Student: What surface does this antibody Fv cover on its target, a DUF5659 domain-containing protein from the Microgenomates group?

Target: MTRLNEYRTKDIYLASFISLSGKLLRLERESDFYWFVFENKIMCEEIVSNYWQGESKVEARAFVNAIKGLKTRVFSGDN

Starting design: VH: EVQLVESGGGVVQPGRSLRLSCAASGFTFSRKAMHWVRQAPGKGPEWVAVISSEGDYKHSADSVKGRFTISRDNSFNTLYLQMNSLGPEDTAVYYCARLHVRIFPGTVSRFFSFWGQGTLVTVSS VL: QSVLTQPPSVSGAPGQRVTISCTGSSSNTGDGISIHWYQQLPGRAPKLLIFDNDVRVSGVPDRFSGSKSGTSASLAITGLQTEDEAYYYCQSYDNSLRIWVFGGGTKVTVL

Modelled complex:
Amino acid sequence: MTRLNEYRTKDIYLASFISLSGKLLRLERESDFYWFVFENKIMCEEIVSNYWQGESKVEARAFVNAIKGLKTRVFSGDN
Amino acid sequence: EVQLVESGGGVVQPGRSLRLSCAASGFTFSRKAMHWVRQAPGKGPEWVAVISSEGDYKHSADSVKGRFTISRDNSFNTLYLQMNSLGPEDTAVYYCARLHVRIFPGTVSRFFSFWGQGTLVTVSS
Amino acid sequence: QSVLTQPPSVSGAPGQRVTISCTGSSSNTGDGISIHWYQQLPGRAPKLLIFDNDVRVSGVPDRFSGSKSGTSASLAITGLQTEDEAYYYCQSYDNSLRIWVFGGGTKVTVL
């Protein structure tokens, strides 16, 4: 897959939400934040649209665990 | 309410070019991927192309690859389809469409919840 | 040629039941892949009728139902009415080709 078919965000809560059904490829470090980079641009855009419209439902414990997992990766710097 | 209005269809000779437009309203156009779907007379629909919300990713069907270019102008809420090297096989009603995605554990559902009324393109000698 | 296979036509008298099949492959109709159905009246754009195999769009009568088994899906219309005369198309996403695919359509005729 080319980088053109990738979705990225610096919002860890949105990234955690996407990770429940999308494939996280990597973290890209910037000077003061990380990009969370996902496969499949079109699918991720639709996931994100549903998220902001308030039309999404997820299992609450899975979402909390996804947040904790990504925070650990950012804190550790070892993605 | 969501509205999609196509325009730019007409009768053209083989080998010529045509550009279609789709005016969108009733939703935040700049946050949605957009699609073109066509339907030849007497046949089922055929997906043609998709463009991401910011226009930085495009994908098209093999039947039109290299000849058709999807584009958008988010300042004017307008989707475009540039059609080059048209042949008789491109004769169809062209619809712009918006995909809806539903997500469940292990399942992704993708269907077209909104369609315009279409614009007819006829390629004839 | 359509990736999803539908019969070209079916017919029934008012009040009867008709079914429309939609057959594909593992990459477009297999496990975990949803089939969606559209109704198209003459001169109109397709309109979503059933999504996710068996969920009716709000306002669609209960006489329309969908099902899926293996690589085949079915749309059933019970209590057939004259206004049901239309073309019906199935649709899915092909995971191998990474494109949206449709059936060739089935004309429902009310006798």
């Amino acid at each position: 897959m080319t980088r053109l078919n990738e979705y990225r965000t610096k919002d860890i809560y949105l990234a955690s939400f996407i990770s429940l059904s999308g494939k996280l490829l990597r973290l890209e470090r910037e000077s003061d934040f990380y990009w969370f980079v996902f496969e499949n641009k079109i699918m991720c855009e639709e996931i994100v649209s549903n998220y902001w419209q308030g039309e999404s439902k997820v299992e609450a414990r899975a979402f909390v665990n996804a947040i904790k997992g990504l925070k650990t990766r950012v804190f550790s710097g070892d993605n | 309410e969501v509205q999609l209005v196509e325009s730019g269809g007409g009768v053209v000779q083989p080998g010529r070019s045509l550009r279609l437009s789709c005016a969108a309203s009733g939703f935040t156009f700049s946050r949605k991927a957009m699609h073109w779907v066509r339907q030849a007379p007497g046949k089922g629909p055929e997906w043609v192309a998709v463009i991401s919300s910011e226009g930085d990713y495009k994908h098209s069907a093999d039947s039109v690859k290299g000849r058709f270019t999807i584009s958008r102008d988010n300042s004017f809420n307008t989707l475009y389809l540039q059609m080059n090297s048209l042949g008789p096989e491109d004769t169809a009603v062209y619809y712009c469409a918006r995909l809806h995605v539903r997500i469940f554990p292990g399942t992704v559902s993708r269907f077209f919840s909104f369609w315009g009324q279409g614009t007819l393109v006829t390629v004839s000698s | 040629q359509s990736v999803l296979t539908q019969p070209p036509s079916v017919s029934g008298a008012p009040g009867q039941r008709v079914t429309i099949s939609c057959t594909g492959s593992s990459s477009n109709t297999g496990d975990g892949i949803s089939i969606h159905w559209y109704q198209q009246l003459p001169g109109r754009a397709p309109k979503l009728l059933i999504f996710d195999n068996d969920v009716r769009v709000s306002g669609v009568p209960d006489r329309f139902s969908g099902s899926k088994s293996g690589t085949s899906a079915s749309l059933a219309i019970t209590g057939l009415q004259t206004e049901d005369e239309a073309y019906y198309y199935c649709q899915s996403y092909d995971n191998s080709l990474r494109i949206w695919v449709f059936g060739g359509g089935t004309k429902v005729t009310v006798l």

Tutor: Mostly a helical stretch, where the target's hydrophobic I42, M43 and I47 lie among charged K41, E45 and E46 and polar S49 and N50, with loop residues L4 and N5 nearby. Numbering is sequential along each chain, and binder residues are marked heavy or light. All interfaces here are modelled, and all effects on binding are predicted from them, not measured.

Student: What does heavy S52T/V108N do? Heavy S52, in CDR-H2, rests against target K41, and heavy V108, in CDR-H3, against target M43.

Tutor: It is predicted to be harmless, with no gain, so the starting design remains the parent. Threonine reaches target K41, I42 and E45, but asparagine only grazes target S21, and heavy A33 loses target I42. The gains and losses may cancel.

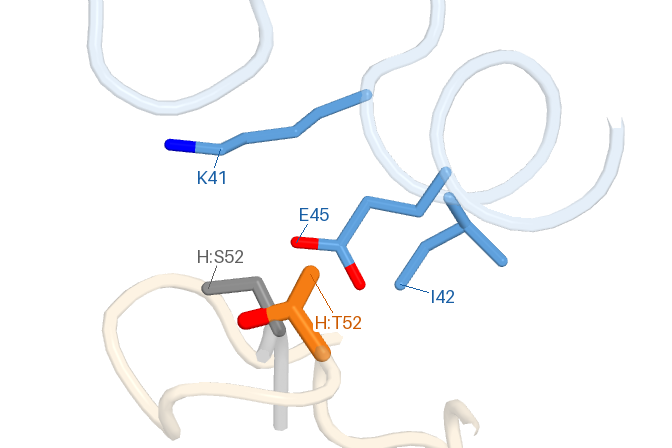
Heavy S52T beside target K41, I42 and E45, with the old side chain gray, the new one orange and target residues blue. Dashes in these pictures mark polar contacts in a single prediction; the description keeps to bonds found in a majority of the models.

Student: And heavy S52G with light R98D? The serine touches target K41, and the CDR-L3 arginine touches target M1.

Tutor: This mutant is predicted to be harmful. No reliable pose emerges, so contacts cannot explain why.

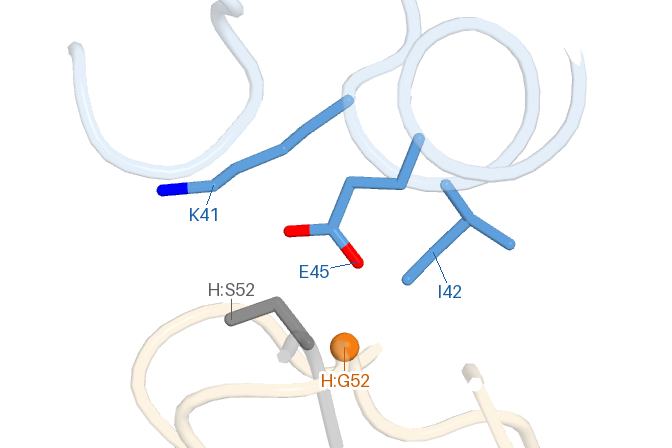
Heavy S52G with target K41, I42 and E45.

Student: How about heavy S52G/E54D/I103L? Besides that serine, it replaces a CDR-H2 glutamate with no steady contact and a CDR-H3 isoleucine lying against target I47.

Tutor: It too is predicted to be harmful, and its pose is uncertain. Both glycine mutants may loosen CDR-H2, though neither isolates that change.

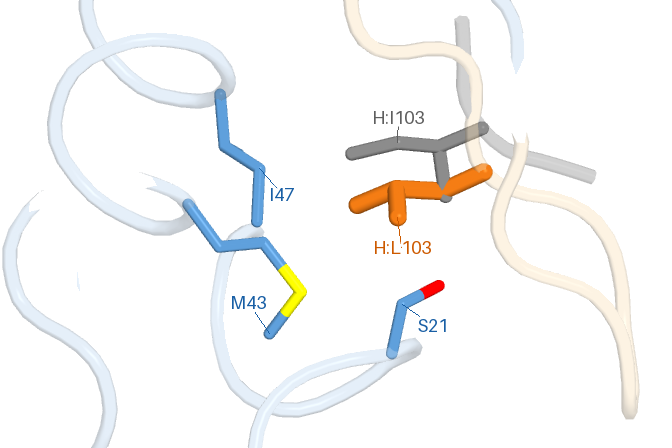
Heavy I103L with target S21, M43 and I47.

Student: What about heavy K32R/L99I/H100Q? Heavy K32, in CDR-H1, forms a salt bridge with target E46 and a hydrogen bond with target S49. In CDR-H3, heavy L99 grazes target E46, and heavy H100 grazes target N50 and E55.

Tutor: The combination is predicted to be helpful and becomes the parent. Arginine keeps the bridge and leans on target S49, isoleucine settles against target E46, and glutamine has no steady partner. Heavy I103 also gains target F17. Closer packing is a plausible reason, but no single change can take the credit.

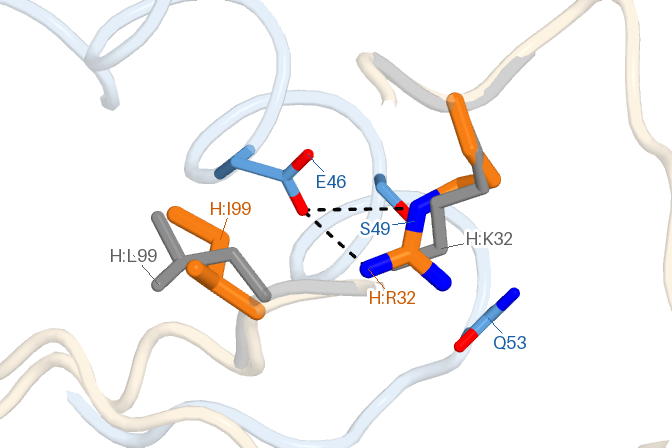
Heavy K32R/L99I with target E46, S49 and Q53.

Student: Then heavy R32Y/Q100H/I103G? Heavy R32 holds target E46 and S49, heavy Q100 is unengaged, and heavy I103 touches target F17, I47 and N50.

Tutor: That is predicted to be very harmful, with no dependable pose. Tyrosine cannot form the salt bridge and glycine has no side chain to pack, so two anchors probably disappear together.

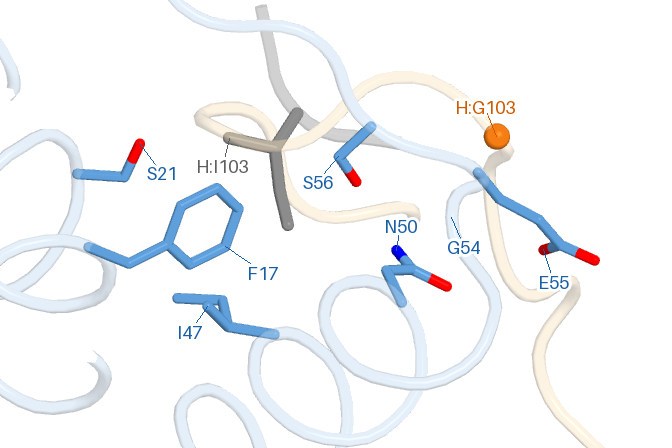
Heavy I103G, laid onto the parent's pose, with target residues including F17, I47 and N50.

Student: What happens with heavy D56V/Y57H in CDR-H2? The aspartate pairs with target K41, close to the like-charged E45, while the tyrosine lies against target L4, N5, K41 and I42.

Tutor: The pair is predicted to be very harmful. The binder cannot be placed with confidence, but losing the charge partner of target K41 and shrinking the ring could both contribute.

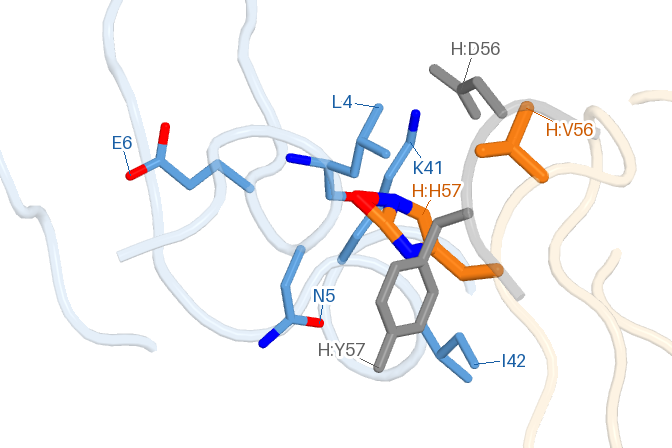
Heavy D56V/Y57H with target residues including L4, N5, K41 and I42.

Student: And heavy D56E/R102G? Heavy D56 bridges to target K41, and heavy R102, in CDR-H3, just brushes target N50.

Tutor: This is also predicted to be very harmful, leaving the pose unresolved. Glutamate keeps the charge, so its extra length may fit poorly, or glycine may make CDR-H3 too flexible.

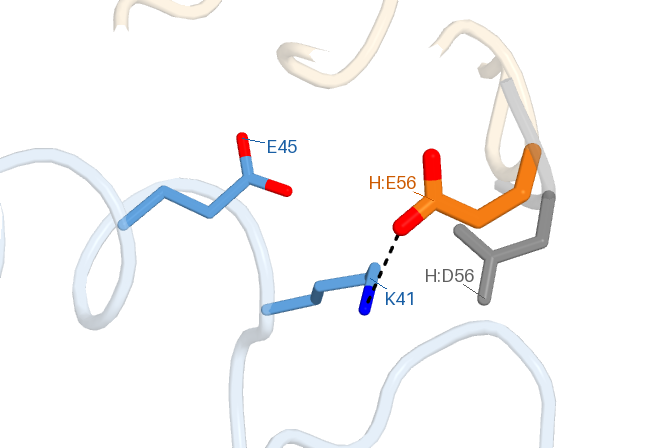
Heavy D56E with target K41 and E45.

Student: How does heavy Q100E/V101I fare? Heavy Q100 has no steady partner. Heavy V101 touches target E46, and its backbone hydrogen-bonds to target N50.

Tutor: It is predicted to be harmful. Both positions keep the same contacts, which leaves the result unexplained. An added acid near target E46 and E55 might be repelled, or isoleucine might crowd the site.

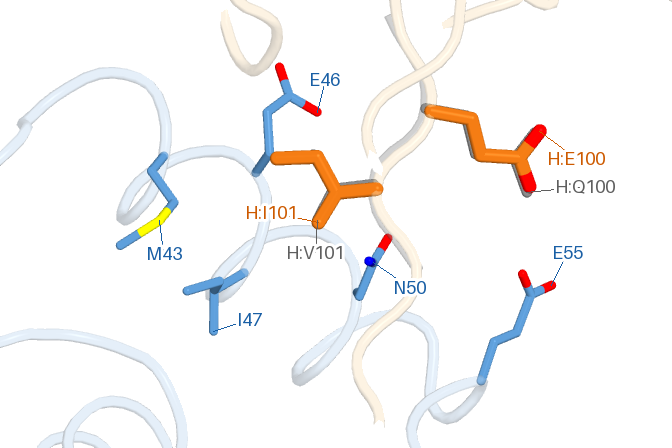
Heavy Q100E/V101I with target residues including E46, N50 and E55.

Student: What of heavy R110L with light R98Q? In this parent, heavy R110 of CDR-H3 lies against target M43, and light R98 forms a salt bridge with target E39.

Tutor: These changes are predicted to be helpful, and both carry forward. Leucine stays on target M43, while glutamine trades the bridge for packing against target N40. Heavy R32 gains hydrogen bonds to target N50 and Q53, and the heavy R31 backbone gains one to target S49. In exchange, heavy V101 loses its bond to target N50, and heavy V108 leaves target S21 and M43. Leucine may suit the nonpolar methionine better, and CDR-H1 may sit more snugly.

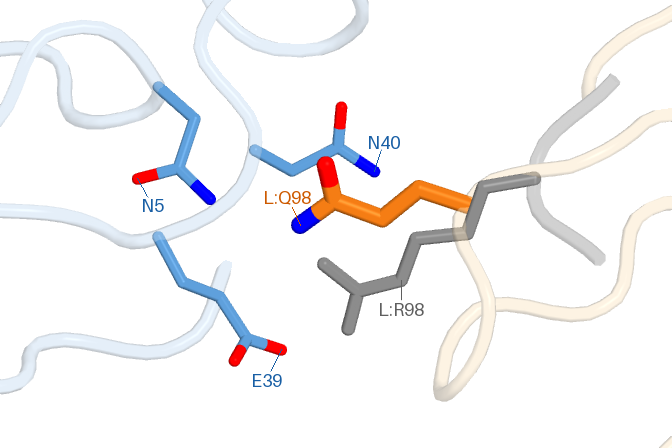
Light R98Q with target N5, E39 and N40.

Student: And heavy Y57D/P105M? The tyrosine covers target L4, N5, K41 and I42, while the CDR-H3 proline skims target L20 and A62.

Tutor: This mutant is predicted to be very harmful. The pose shifts, aspartate loses target K41, and methionine meets target E59. CDR-H3 gains contacts, but CDR-H1 loses its hydrogen bonds to target S49, N50 and Q53. A small acid probably cannot replace the ring's broad surface.

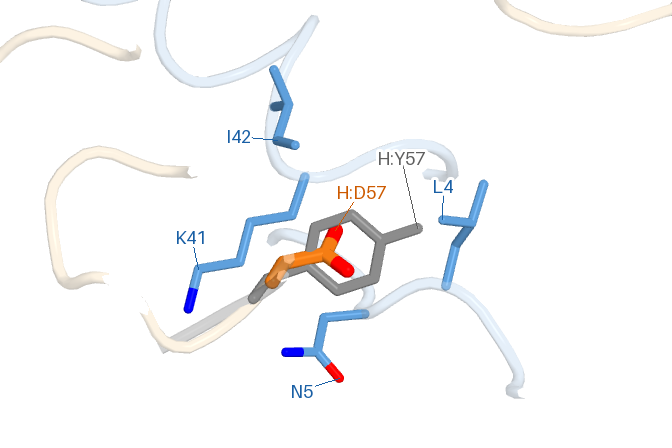
Heavy Y57D with target L4, N5, K41 and I42.

Student: What about heavy Y57M with light Q98T? That replaces the same tyrosine and the glutamine resting on target N40.

Tutor: Together they are predicted to be very harmful. Methionine retains only target I42, threonine has no steady contact, and heavy R32 loses its bond to target N50, despite some added CDR-H3 packing. Hydrophobicity alone seems insufficient to span the tyrosine's site.

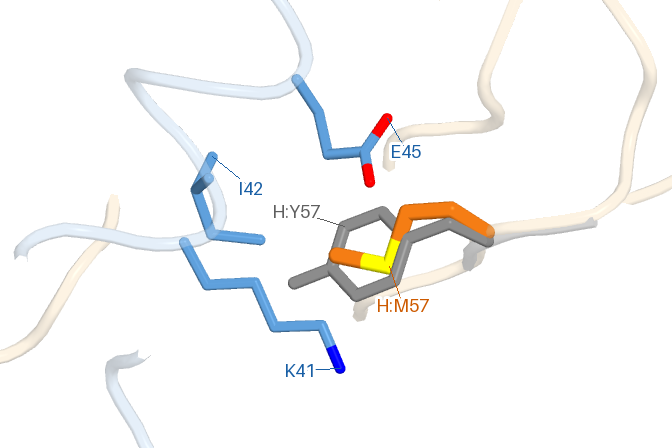
Heavy Y57M, with the parent laid onto the new pose, beside target K41, I42 and E45.

Student: And heavy D56E/Y57N? Both old residues touch target K41, and the ring also meets target L4, N5 and I42.

Tutor: Again the changes are predicted to be very harmful. Without a trustworthy pose, one can only infer that a longer acid, a smaller neighbor or both weaken the hold around target K41.

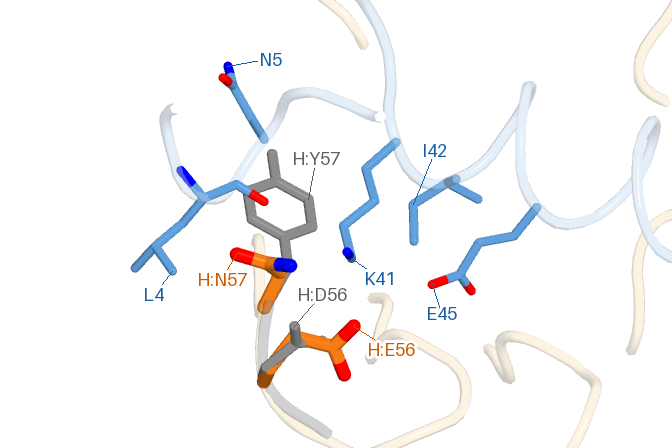
Heavy D56E/Y57N, laid onto the parent's pose, with target L4, N5, K41, I42 and E45.

Student: How about heavy P105T with light Q98K? The proline skims target L20 and A62, and the glutamine meets target N40.

Tutor: They are predicted to be harmless but bring no advantage, so the parent stays. Threonine still grazes target L20, and lysine forms a salt bridge with target E39, perhaps a fair exchange for the glutamine's contact.

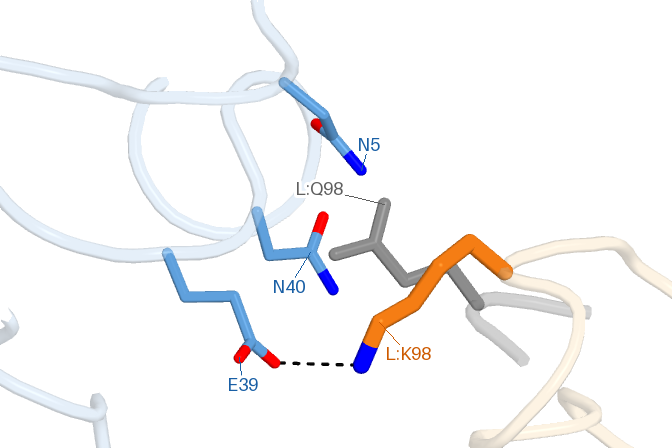
Light Q98K with target N5, E39 and N40.

Student: What does heavy V50W do with light Y93S/N95Q? The CDR-H2 valine touches target I42, and both CDR-L3 residues hydrogen-bond to target N40.

Tutor: The set is predicted to be very harmful. Tryptophan reaches target I42, E45 and E46, but the binder shifts, and both bonds to target N40 vanish. Although other contacts form, heavy R32 loses its salt bridge, and heavy A33 loses target I42 and E46. The bulky ring may displace the binder while the light chain's hold loosens.

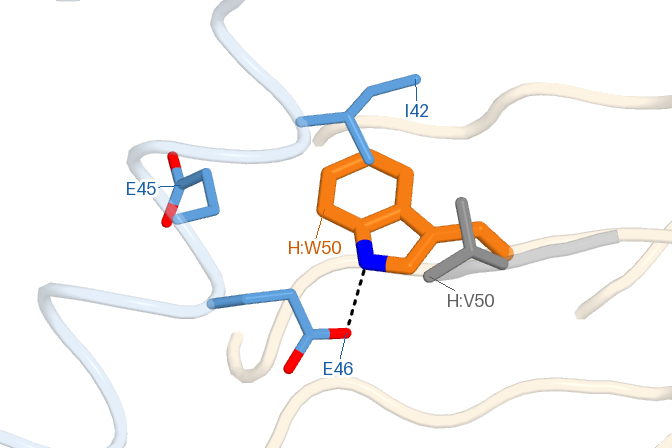
Heavy V50W, with the parent laid onto the new pose, beside target I42, E45 and E46.

Student: And heavy D56Q/Y57Q with light Q98H? The heavy pair holds target K41, with the ring also on target L4, N5 and I42, and light Q98 meets target N40.

Tutor: That mutant is predicted to be very harmful. Histidine hydrogen-bonds to target N40, but heavy Q56 has no steady partner, heavy Q57 keeps only target I42, and heavy R32 loses its bonds to target N50 and Q53. Neutral, flexible amides apparently replace neither the charge nor the ring.

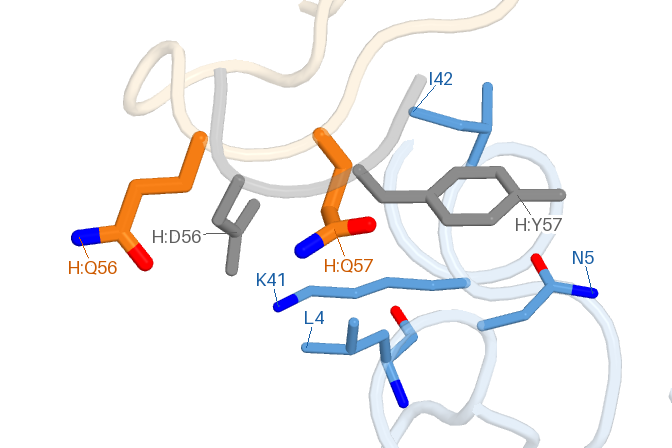
Heavy D56Q/Y57Q with target L4, N5, K41 and I42.

Student: What about heavy A33S with light T29S? The CDR-H1 alanine touches target I42 and bonds to target E46 through its backbone. The CDR-L1 threonine has no steady contact.

Tutor: This pair is predicted to be helpful and gives the new parent. Heavy S33 keeps both contacts and adds a side-chain hydrogen bond to target E46, while light S29 remains unengaged. A small hydroxyl donating to the carboxylate is the likely reason, though the changes are not separated.

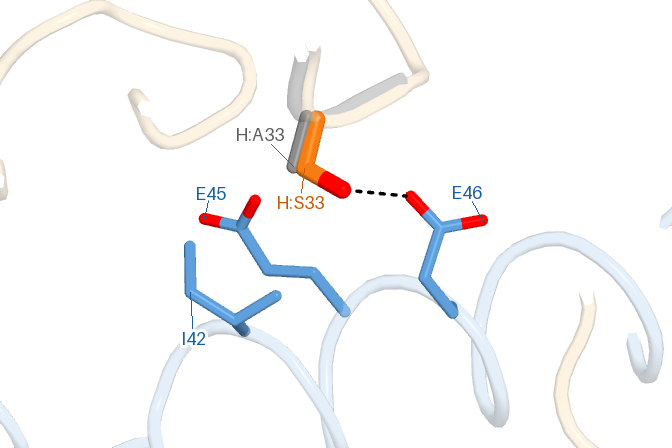
Heavy A33S with target I42, E45 and E46.

Student: And heavy R32K with light Q98D? The arginine bridges to target E46, touches S49 and bonds to N50 and Q53. The glutamine now bonds to target N5 as well as touching N40.

Tutor: They are predicted to be very harmful. Lysine keeps the bridge and bonds to target S49, but loses target N50 and Q53, and heavy R31 loses its backbone bond. Aspartate only brushes target N5 and N40. Lysine probably cannot match arginine's spread of hydrogen bonds, and target E39 may repel the acid.

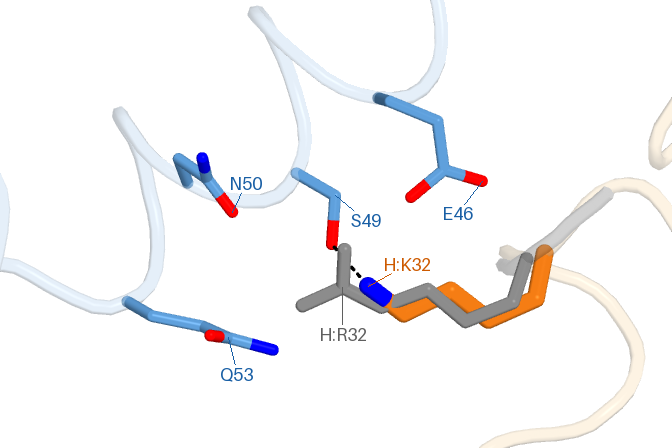
Heavy R32K with target E46, S49, N50 and Q53.

Student: Which design is best overall?

Tutor: The one carrying heavy K32R/A33S/L99I/H100Q/R110L and light T29S/R98Q. It is predicted to be far better than the start, with a confidently modelled interface.

Final design: VH: EVQLVESGGGVVQPGRSLRLSCAASGFTFSRRSMHWVRQAPGKGPEWVAVISSEGDYKHSADSVKGRFTISRDNSFNTLYLQMNSLGPEDTAVYYCARIQVRIFPGTVSLFFSFWGQGTLVTVSS VL: QSVLTQPPSVSGAPGQRVTISCTGSSSNSGDGISIHWYQQLPGRAPKLLIFDNDVRVSGVPDRFSGSKSGTSASLAITGLQTEDEAYYYCQSYDNSLQIWVFGGGTKVTVL

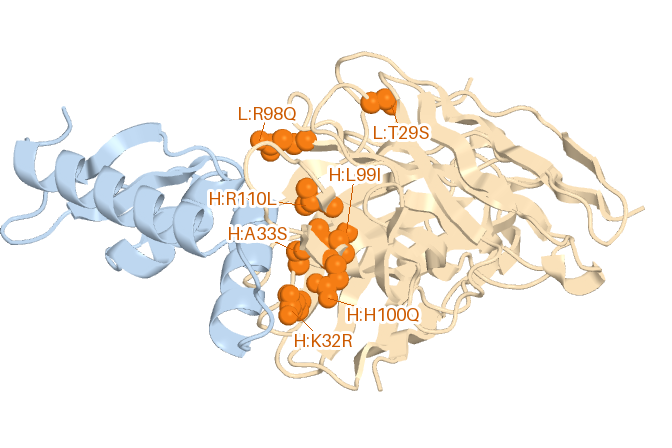
The whole final complex, with the target pale blue, the binder pale orange and side chains that differ from the start as orange spheres.

Student: So what does this target want from a binder?

Tutor: The predictions favor surrounding target E46 with an arginine at heavy 32, a small hydrogen-bond donor at heavy 33, and aliphatic packing from heavy I99 and V101. Around target K41 and I42, they favor compact heavy V50, serine or threonine at heavy 52, the short acid heavy D56 and the aromatic heavy Y57, with heavy S53 bonding to target E45. Hydrophobic heavy I103 covers target F17, L20, I47 and V58, and heavy L110 covers target M43. Light Y93, N95 and Q98 offer polar groups around target N40, and lysine also appears tolerated at light 98.

They disfavor replacing heavy D56 or Y57, adding bulk at heavy 50, placing an acid at light 98, and putting glycine at heavy 52, 102 or 103. Every mutant combines changes, so these preferences are inferences, firmest where they recur, as at heavy 56 and 57.